The starting design was a 126-residue nanobody (VHH) directed at a peptidase S24/S26A/S26B/S26C domain-containing protein from Vibrio.

Target sequence: MNDLEAFAKITNTDLLWIITGQNYTQANWLTPNQSIEICRDNSMTPTFTELTPVIIETIKTEQPIHNGVYCIGVTQGIAFRRLQWDEERQGFWLRCDNLHFEPQFSQAPNVIGKVVGAVMPVL

Starting design: QVQLVESGGGSVQAGGSLRLSCAASGNTSSIKEYGWFRQAPGKEREGVAALNRGGRPFYYADSVKGRFTVSLDNAKNTVYLQMNSLKPEDTALYYCAALDRYGLLDSISVEEFAYWGQGTQVTVSA

Computed backbone of the complex, before any changes:
């Protein structure tokens, strides 16, 4: 098993402890519809850096998707993207804040939750 | 290991409604997506509807849009398919499926799903 495969098996709880020195599974400050996902690449720099814990809030079926930053399902995992509605094409541009990444287009992105915050250690 | 058990199938006249249920058990915390598929006699299994772990639908087949609704009860680990305005062409064996990772954007396919139920028969008479 190479280092990338071993890293991929590390749970979000393990990473949160390693990054922050705190056990967020015992924290009561998240609402029931909120969870933490780890940003595992640099696609959203400078908004999030790699390994930033990101707080997401689930979106109910009836709620519209407004422009904003979202956690979406992609092949083999999750990604964070800035969604921008395109009226002409009737769908969303999925943009990375890191401009070295190319945007994608989707009429029906698999939205897992809206980004409502991030957890950054301050030293 | 995840087990899926469908229920709620049966016979109904055209224009009627049925609600399918899919109870998940085992390592359900690993599940990221649920899907409903169907297979009519002589046809390939096709995707019907799907939603993610948050309960938000992300796929409906064109043939069922506006008539079928997929939903999730996280407390019961149960996925539902509400089928309204049923047509004879909806007759099929309906399967619940689950995936422990997120799939492709804008689509679902049989090859992507890891866990399957045994299916429940839906028959719609003219």
């Amino acid at each position: 098993m190479n280092d990338l495969e071993a890293f991929a098996k590390i749970t979000n709880t393990d990473l949160l402890w390693i990054i922050t020195g705190q056990n967020y599974t015992q924290a009561n400050w998240l609402t029931p519809n909120q969870s933490i996902e780890i940003c595992r690449d640099n696609s959203m720099t400078p908004t999030f850096t790699e390994l930033t814990p990101v707080i997401i809030e689930t979106i109910k079926t009836e709620q519209p998707i407004h422009n904003g930053v979202y956690c979406i399902g992609v092949t083999q995992g999750i990604a964070f993207r800035r969604l921008q509605w395109d009226e002409e094409r009737q769908g969303f541009w999925l943009r990375c804040d890191n401009l070295h990444f190319e945007p994608q287009f989707s009429q029906a992105p698999n939205v897992i939750g809206k980004v409502v915050g991030a957890v950054m250690p301050v030293l | 290991q995840v087990q899926l058990v469908e229920s709620g199938g049966g016979s109904v006249q055209a224009g009627g409604s049925l609600r399918l249920s899919c109870a998940a058990s085992g390592n359900t915390s690993s599940i990221k997506e649920y899907g409903w598929f169907r297979q009519a006699p002589g046809k390939e299994r096709e995707g019907v509807a799907a939603l993610n772990r948050g309960g938000r639908p992300f796929y409906y087949a064109d043939s069922v849009k506006g008539r079928f609704t997929v939903s999730l009860d996280n407390a019961k680990n149960t996925v539902y398919l509400q089928m309204n305005s049923l047509k004879p062409e909806d007759t099929a064996l309906y399967y619940c499926a689950a995936l422990d990772r997120y799939g492709l954007l804008d689509s679902i396919s049989v090859e992507e799903f890891a866990y399957w139920g045994q299916g429940t028969q839906v028959t719609v008479s003219a």

Residues were numbered sequentially along each chain, without an antibody scheme. All structures were computed, and effects on binding were estimated from these modelled interfaces rather than measured.

The nanobody met the target's loops and strands with all three CDRs. Target N110 was hydrogen-bonded by E33 of CDR1 and N52 of CDR2, with binder F58 resting against it. Binder G55, R56 and P57 lay along the target loop from K60 to I65. In CDR3, Y102 sat against target I78 and I112, G103 and L104 met target T75, and D106 engaged target S106.

## Mutant 1: D106R

Binder D106, which lay against target S106 and hydrogen-bonded to it, was changed to arginine. Predicted binding was reduced, and the starting design remained the running best. The mutant could not be placed reliably on the target. A long, positive side chain was probably ill-suited to a site where a short carboxylate had accepted a hydrogen bond.

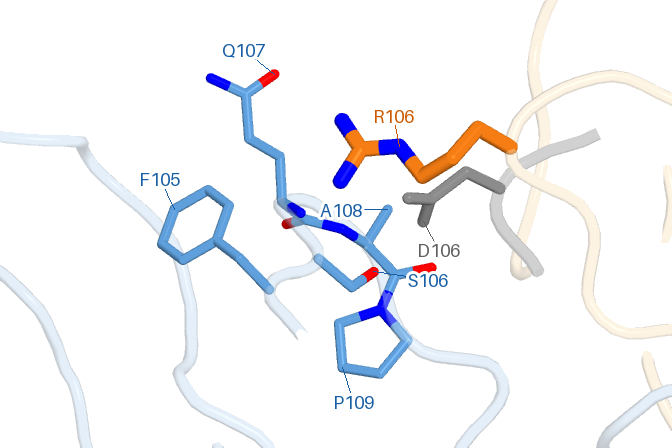
D106R laid onto the earlier design's pose beside target F105 to P109, with the old side chain gray, the new one orange and target residues blue. The close-ups each come from a single predicted structure, whose polar contacts are dashed; a bond that most other predictions lack is treated as absent in the text.

## Mutant 2: L104D

Aspartate replaced L104, a CDR3 residue that leaned on target T75. The result was a predicted gain, and the mutation was carried forward. The aspartate only grazed T75, but binder L105 now reached target L94, while binder G55 lost its backbone hydrogen bond to target T61. A polar residue here may have let CDR3 settle with the neighbouring leucine against a hydrophobic partner.

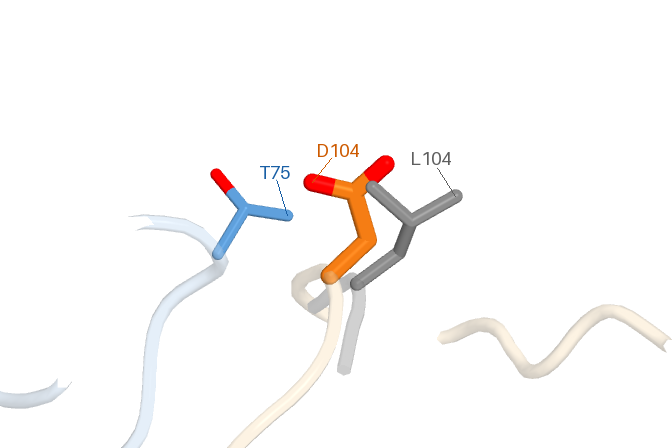
L104D beside target T75.

## Mutant 3: F113Y

F113Y added a hydroxyl to a CDR3 ring that had no consistent contact with the target. Predicted affinity rose, making this the running best. The tyrosine formed no lasting contact either, so the interface contacts did not explain the gain.

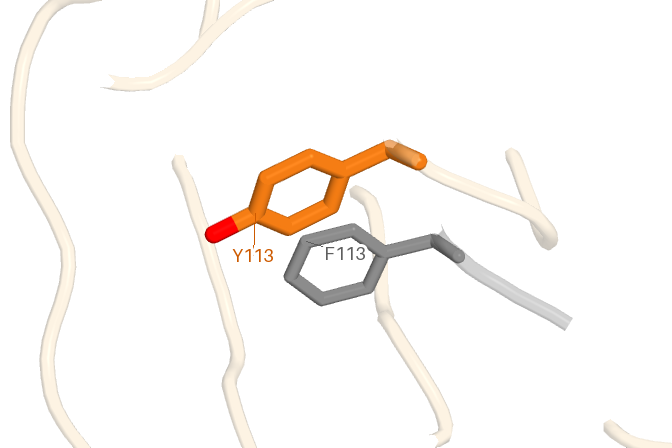
F113Y, with no target residue near enough to be drawn.

## Mutant 4: P57T/D106S

Two binder residues changed together. P57 had rested on target T61, while D106 by now hydrogen-bonded to the backbone of target Q107 and A108 as well as to target S106. The double mutant was a poorer predicted binder and was set aside.

The new threonine hydrogen-bonded to target T61 through both backbone and side chain, and binder R56 also came against T61. The new serine, however, gave up the aspartate's bonds and merely brushed target A108. The loss in CDR3 plausibly outweighed the additions in CDR2, although this mutant alone could not separate them.

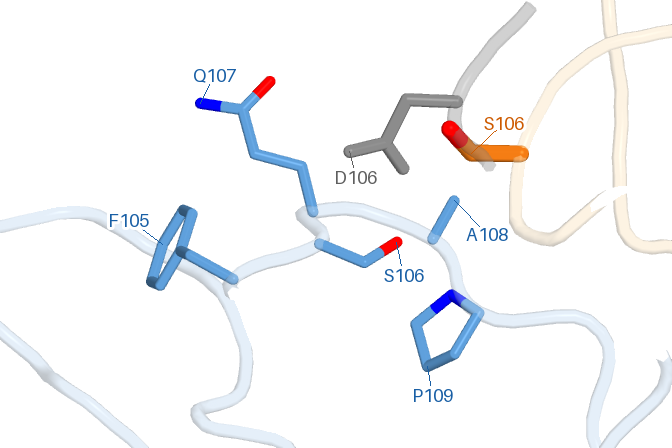
D106S from the double mutant, with target F105 to P109.

## Mutant 5: D106S

D106S was next made alone, replacing the binder carboxylate that held target S106, Q107 and A108. Predicted affinity fell sharply, and the mutation was not kept. No dependable binding mode emerged. Serine was presumably too short to reproduce the aspartate's hydrogen bonds with a single hydroxyl. The milder loss in the double mutant suggested that P57T had partly compensated.

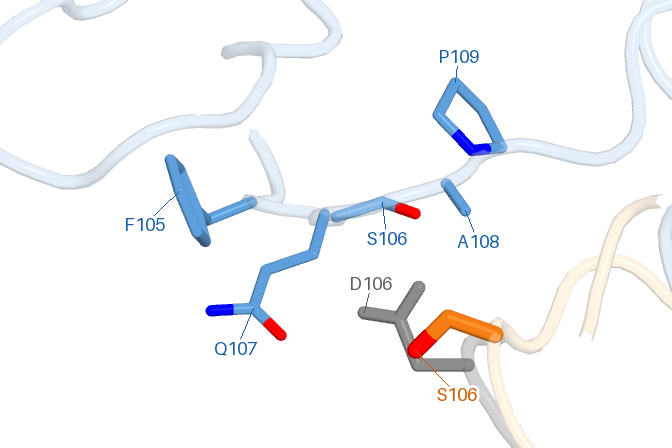
D106S laid onto the earlier design's pose, with target F105 to P109.

## Mutant 6: R56K

In CDR2, R56 lay against target I59 and I65 and hydrogen-bonded to the backbone of target K60 and Q63. Exchanging it for lysine brought a large predicted loss, leaving the running best as it was. The mutant's position on the target was uncertain. Since the charge was conserved, the likely requirement was arginine's flat guanidinium group, which can donate hydrogen bonds over a wider span than lysine's amine.

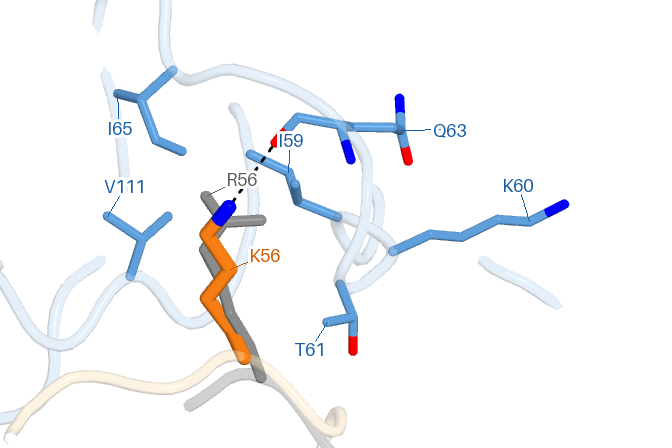
R56K among target I59, K60, T61, Q63, I65 and V111.

## Mutant 7: N52F/R101L

Phenylalanine replaced binder N52, which hydrogen-bonded to target N110 and the V111 backbone, and leucine replaced binder R101, which only skimmed target T75. By the model, this mutant was far less likely to bind, and neither mutation was retained. No trustworthy complex was obtained. Losing the asparagine's hydrogen bonds was the more obvious explanation, but a contribution from R101L could not be excluded.

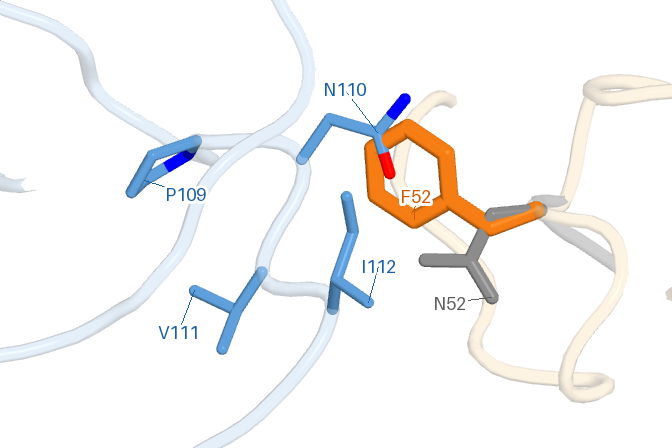
N52F laid onto the earlier design's pose, with target P109 to I112.

## Mutant 8: G103P

Binder G103, then in light contact with target V74 and T75, became proline. Predicted binding was greatly reduced, so glycine stayed. The model gave no reliable arrangement to inspect. Proline restricts the backbone and lacks an amide hydrogen, and either property could have disturbed this part of CDR3.

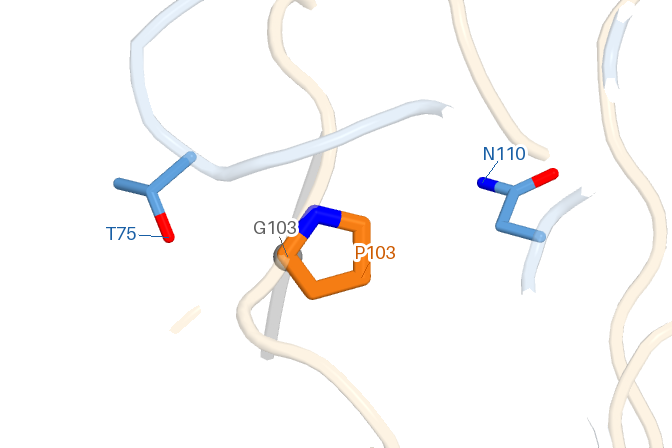
G103P near target T75 and N110.

## Mutant 9: Y102M

Methionine was tried in place of binder Y102, whose ring lay across target G73, V74, G77 and I112. This was a much poorer predicted binder and was discarded. Its contacts could not be assigned with confidence. Glycines leave the target's backbone accessible, and a flat ring probably covered that surface better than a flexible chain could.

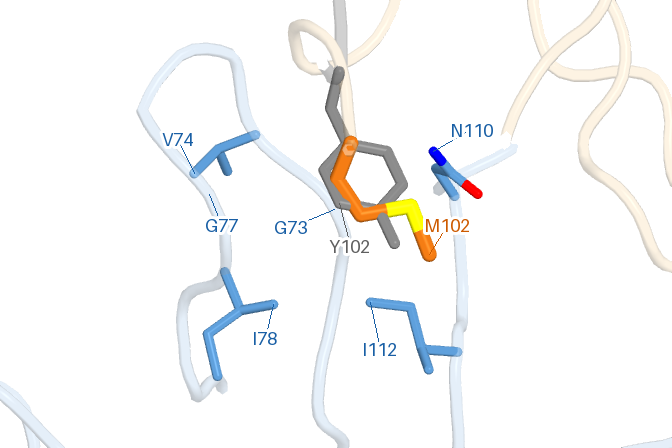
Y102M with target G73, V74, G77, I78, N110 and I112.

## Mutant 10: L105D

L105D put a carboxylate where a binder leucine touched target L94. A large predicted loss followed, and the leucine was kept. The mutant found no well-defined place on the target, possibly because a hydrophobic contact had been exchanged for a charge that was costly to bury. The same substitution had thus had opposite effects at adjacent binder positions, 104 and 105.

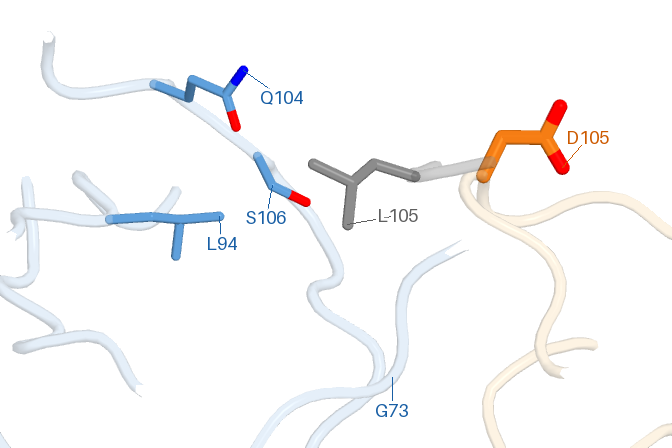
L105D with target G73, L94, Q104 and S106.

## Mutant 11: G54Q

G54 of CDR2, in marginal contact with target T58, was changed to glutamine. Predicted binding improved, and the mutant became the running best. The new side chain rested against target T58 and I112, apparently filling space that glycine had left empty.

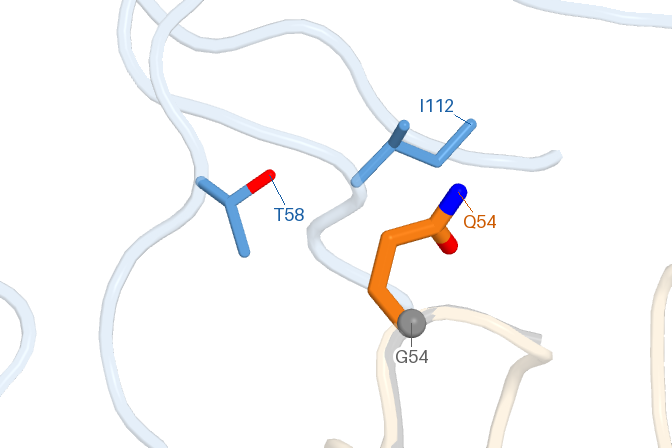
G54Q with target T58 and I112.

## Mutant 12: L99A/D104E

Binder L99, which had no persistent target contact, was shortened to alanine, and binder D104, by then hydrogen-bonded to target T75, was lengthened to glutamate. Together they gave a predicted gain, and both were carried forward.

E104 lay against T75 in place of the hydrogen bond, and binder L105 extended its contacts to target Q104 and S106. CDR3 may have seated more closely on that strand, but neither mutation could be credited individually.

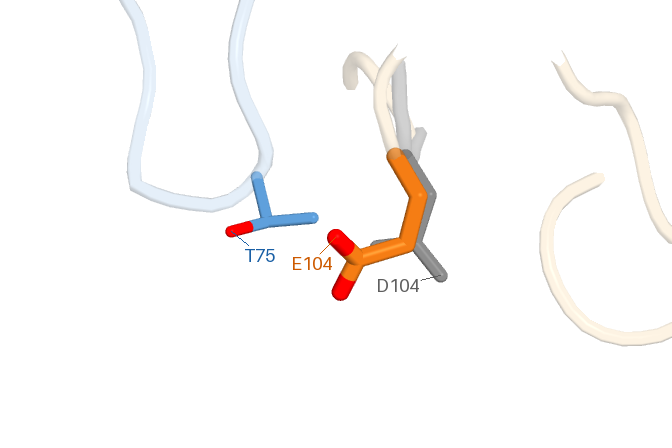
D104E beside target T75.

## Mutant 13: Y102F

Y102F removed the hydroxyl from the binder ring covering target G73, V74, G77 and I112. Predicted binding was essentially unchanged, and the running best kept its tyrosine. Phenylalanine touched the same residues. Taken with Y102M, this suggested that the ring mattered and the hydroxyl was dispensable.

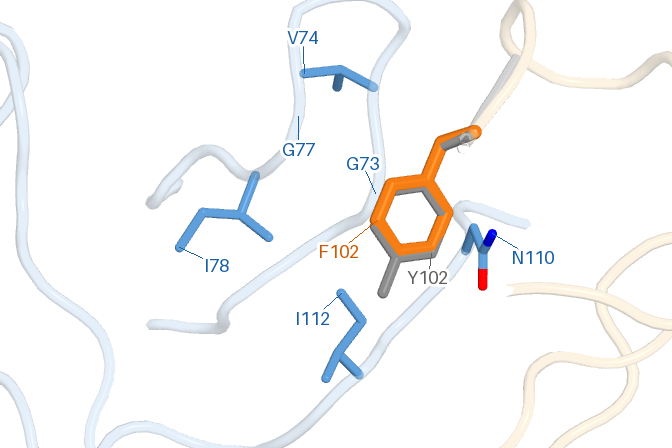
Y102F with target G73, V74, G77, I78, N110 and I112.

## Mutant 14: N52Y

Binder N52, the hydrogen-bonding partner of target N110 and the V111 backbone, was changed to tyrosine. Predicted affinity fell steeply, and the mutation was dropped. No convincing complex was modelled. A bulky ring probably could not fit or bond where the small amide had, an interpretation also consistent with N52F/R101L.

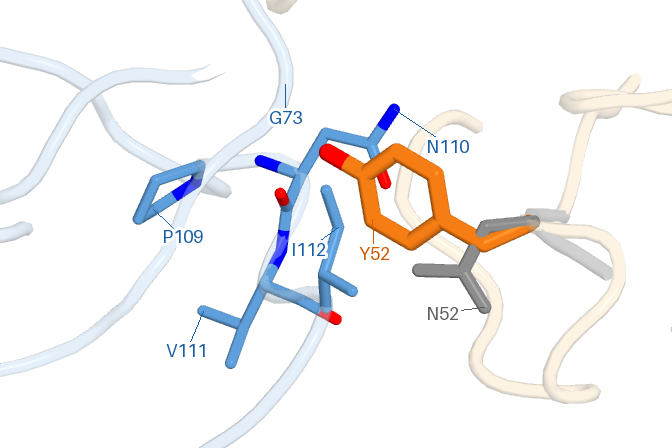
N52Y laid onto the earlier design's pose, with target G73 and P109 to I112.

## Mutant 15: E33G

E33G removed the CDR1 side chain that hydrogen-bonded to target N110. By the model, the mutant was about as likely to bind as the running best, which was retained. Glycine made no regular contact with the target. The lost bond seemed to contribute little, perhaps because binder N52 and F58 also engaged N110.

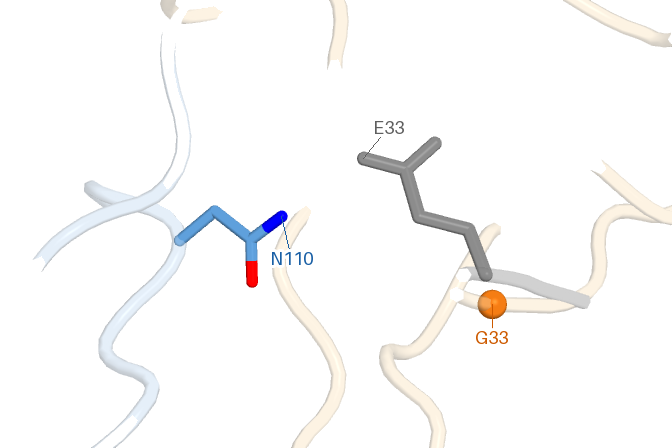
E33G beside target N110.

## The final design and the target's preferences

The best design overall differed from the start by G54Q/L99A/L104E/F113Y. It was a far better predicted binder, and its interface was modelled with confidence.

Final design: QVQLVESGGGSVQAGGSLRLSCAASGNTSSIKEYGWFRQAPGKEREGVAALNRQGRPFYYADSVKGRFTVSLDNAKNTVYLQMNSLKPEDTALYYCAAADRYGELDSISVEEYAYWGQGTQVTVSA

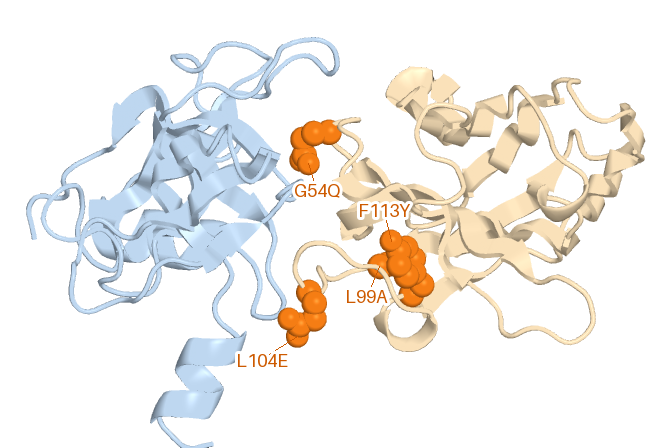
The whole final complex, with the target pale blue, the binder pale orange and side chains that differ from the start as orange spheres.

The predictions favored an interface carried by CDR2 and CDR3, with three polar side chains bonded to the target's backbone. These were a small amide at binder position 52 for target N110 and V111, arginine at 56 for target K60 and Q63, and aspartate at 106 for target S106 to A108. They also favored an aromatic ring at binder position 102, either tyrosine or phenylalanine, over the surface around target G73 and G77, and a hydrophobic leucine at 105 against target L94.

Predicted gains came from positions around these residues: glutamine at binder position 54 to reach target T58 and I112, an acidic residue at 104 beside target T75, and tyrosine at 113 for reasons the contacts did not reveal. Alanine at 99 was favored only as part of a pair, and the side chain at 33 appeared optional. The predictions argued against aromatic bulk at binder position 52, lysine at 56, methionine at 102, proline at 103, a carboxylate at 105, and arginine or serine at 106.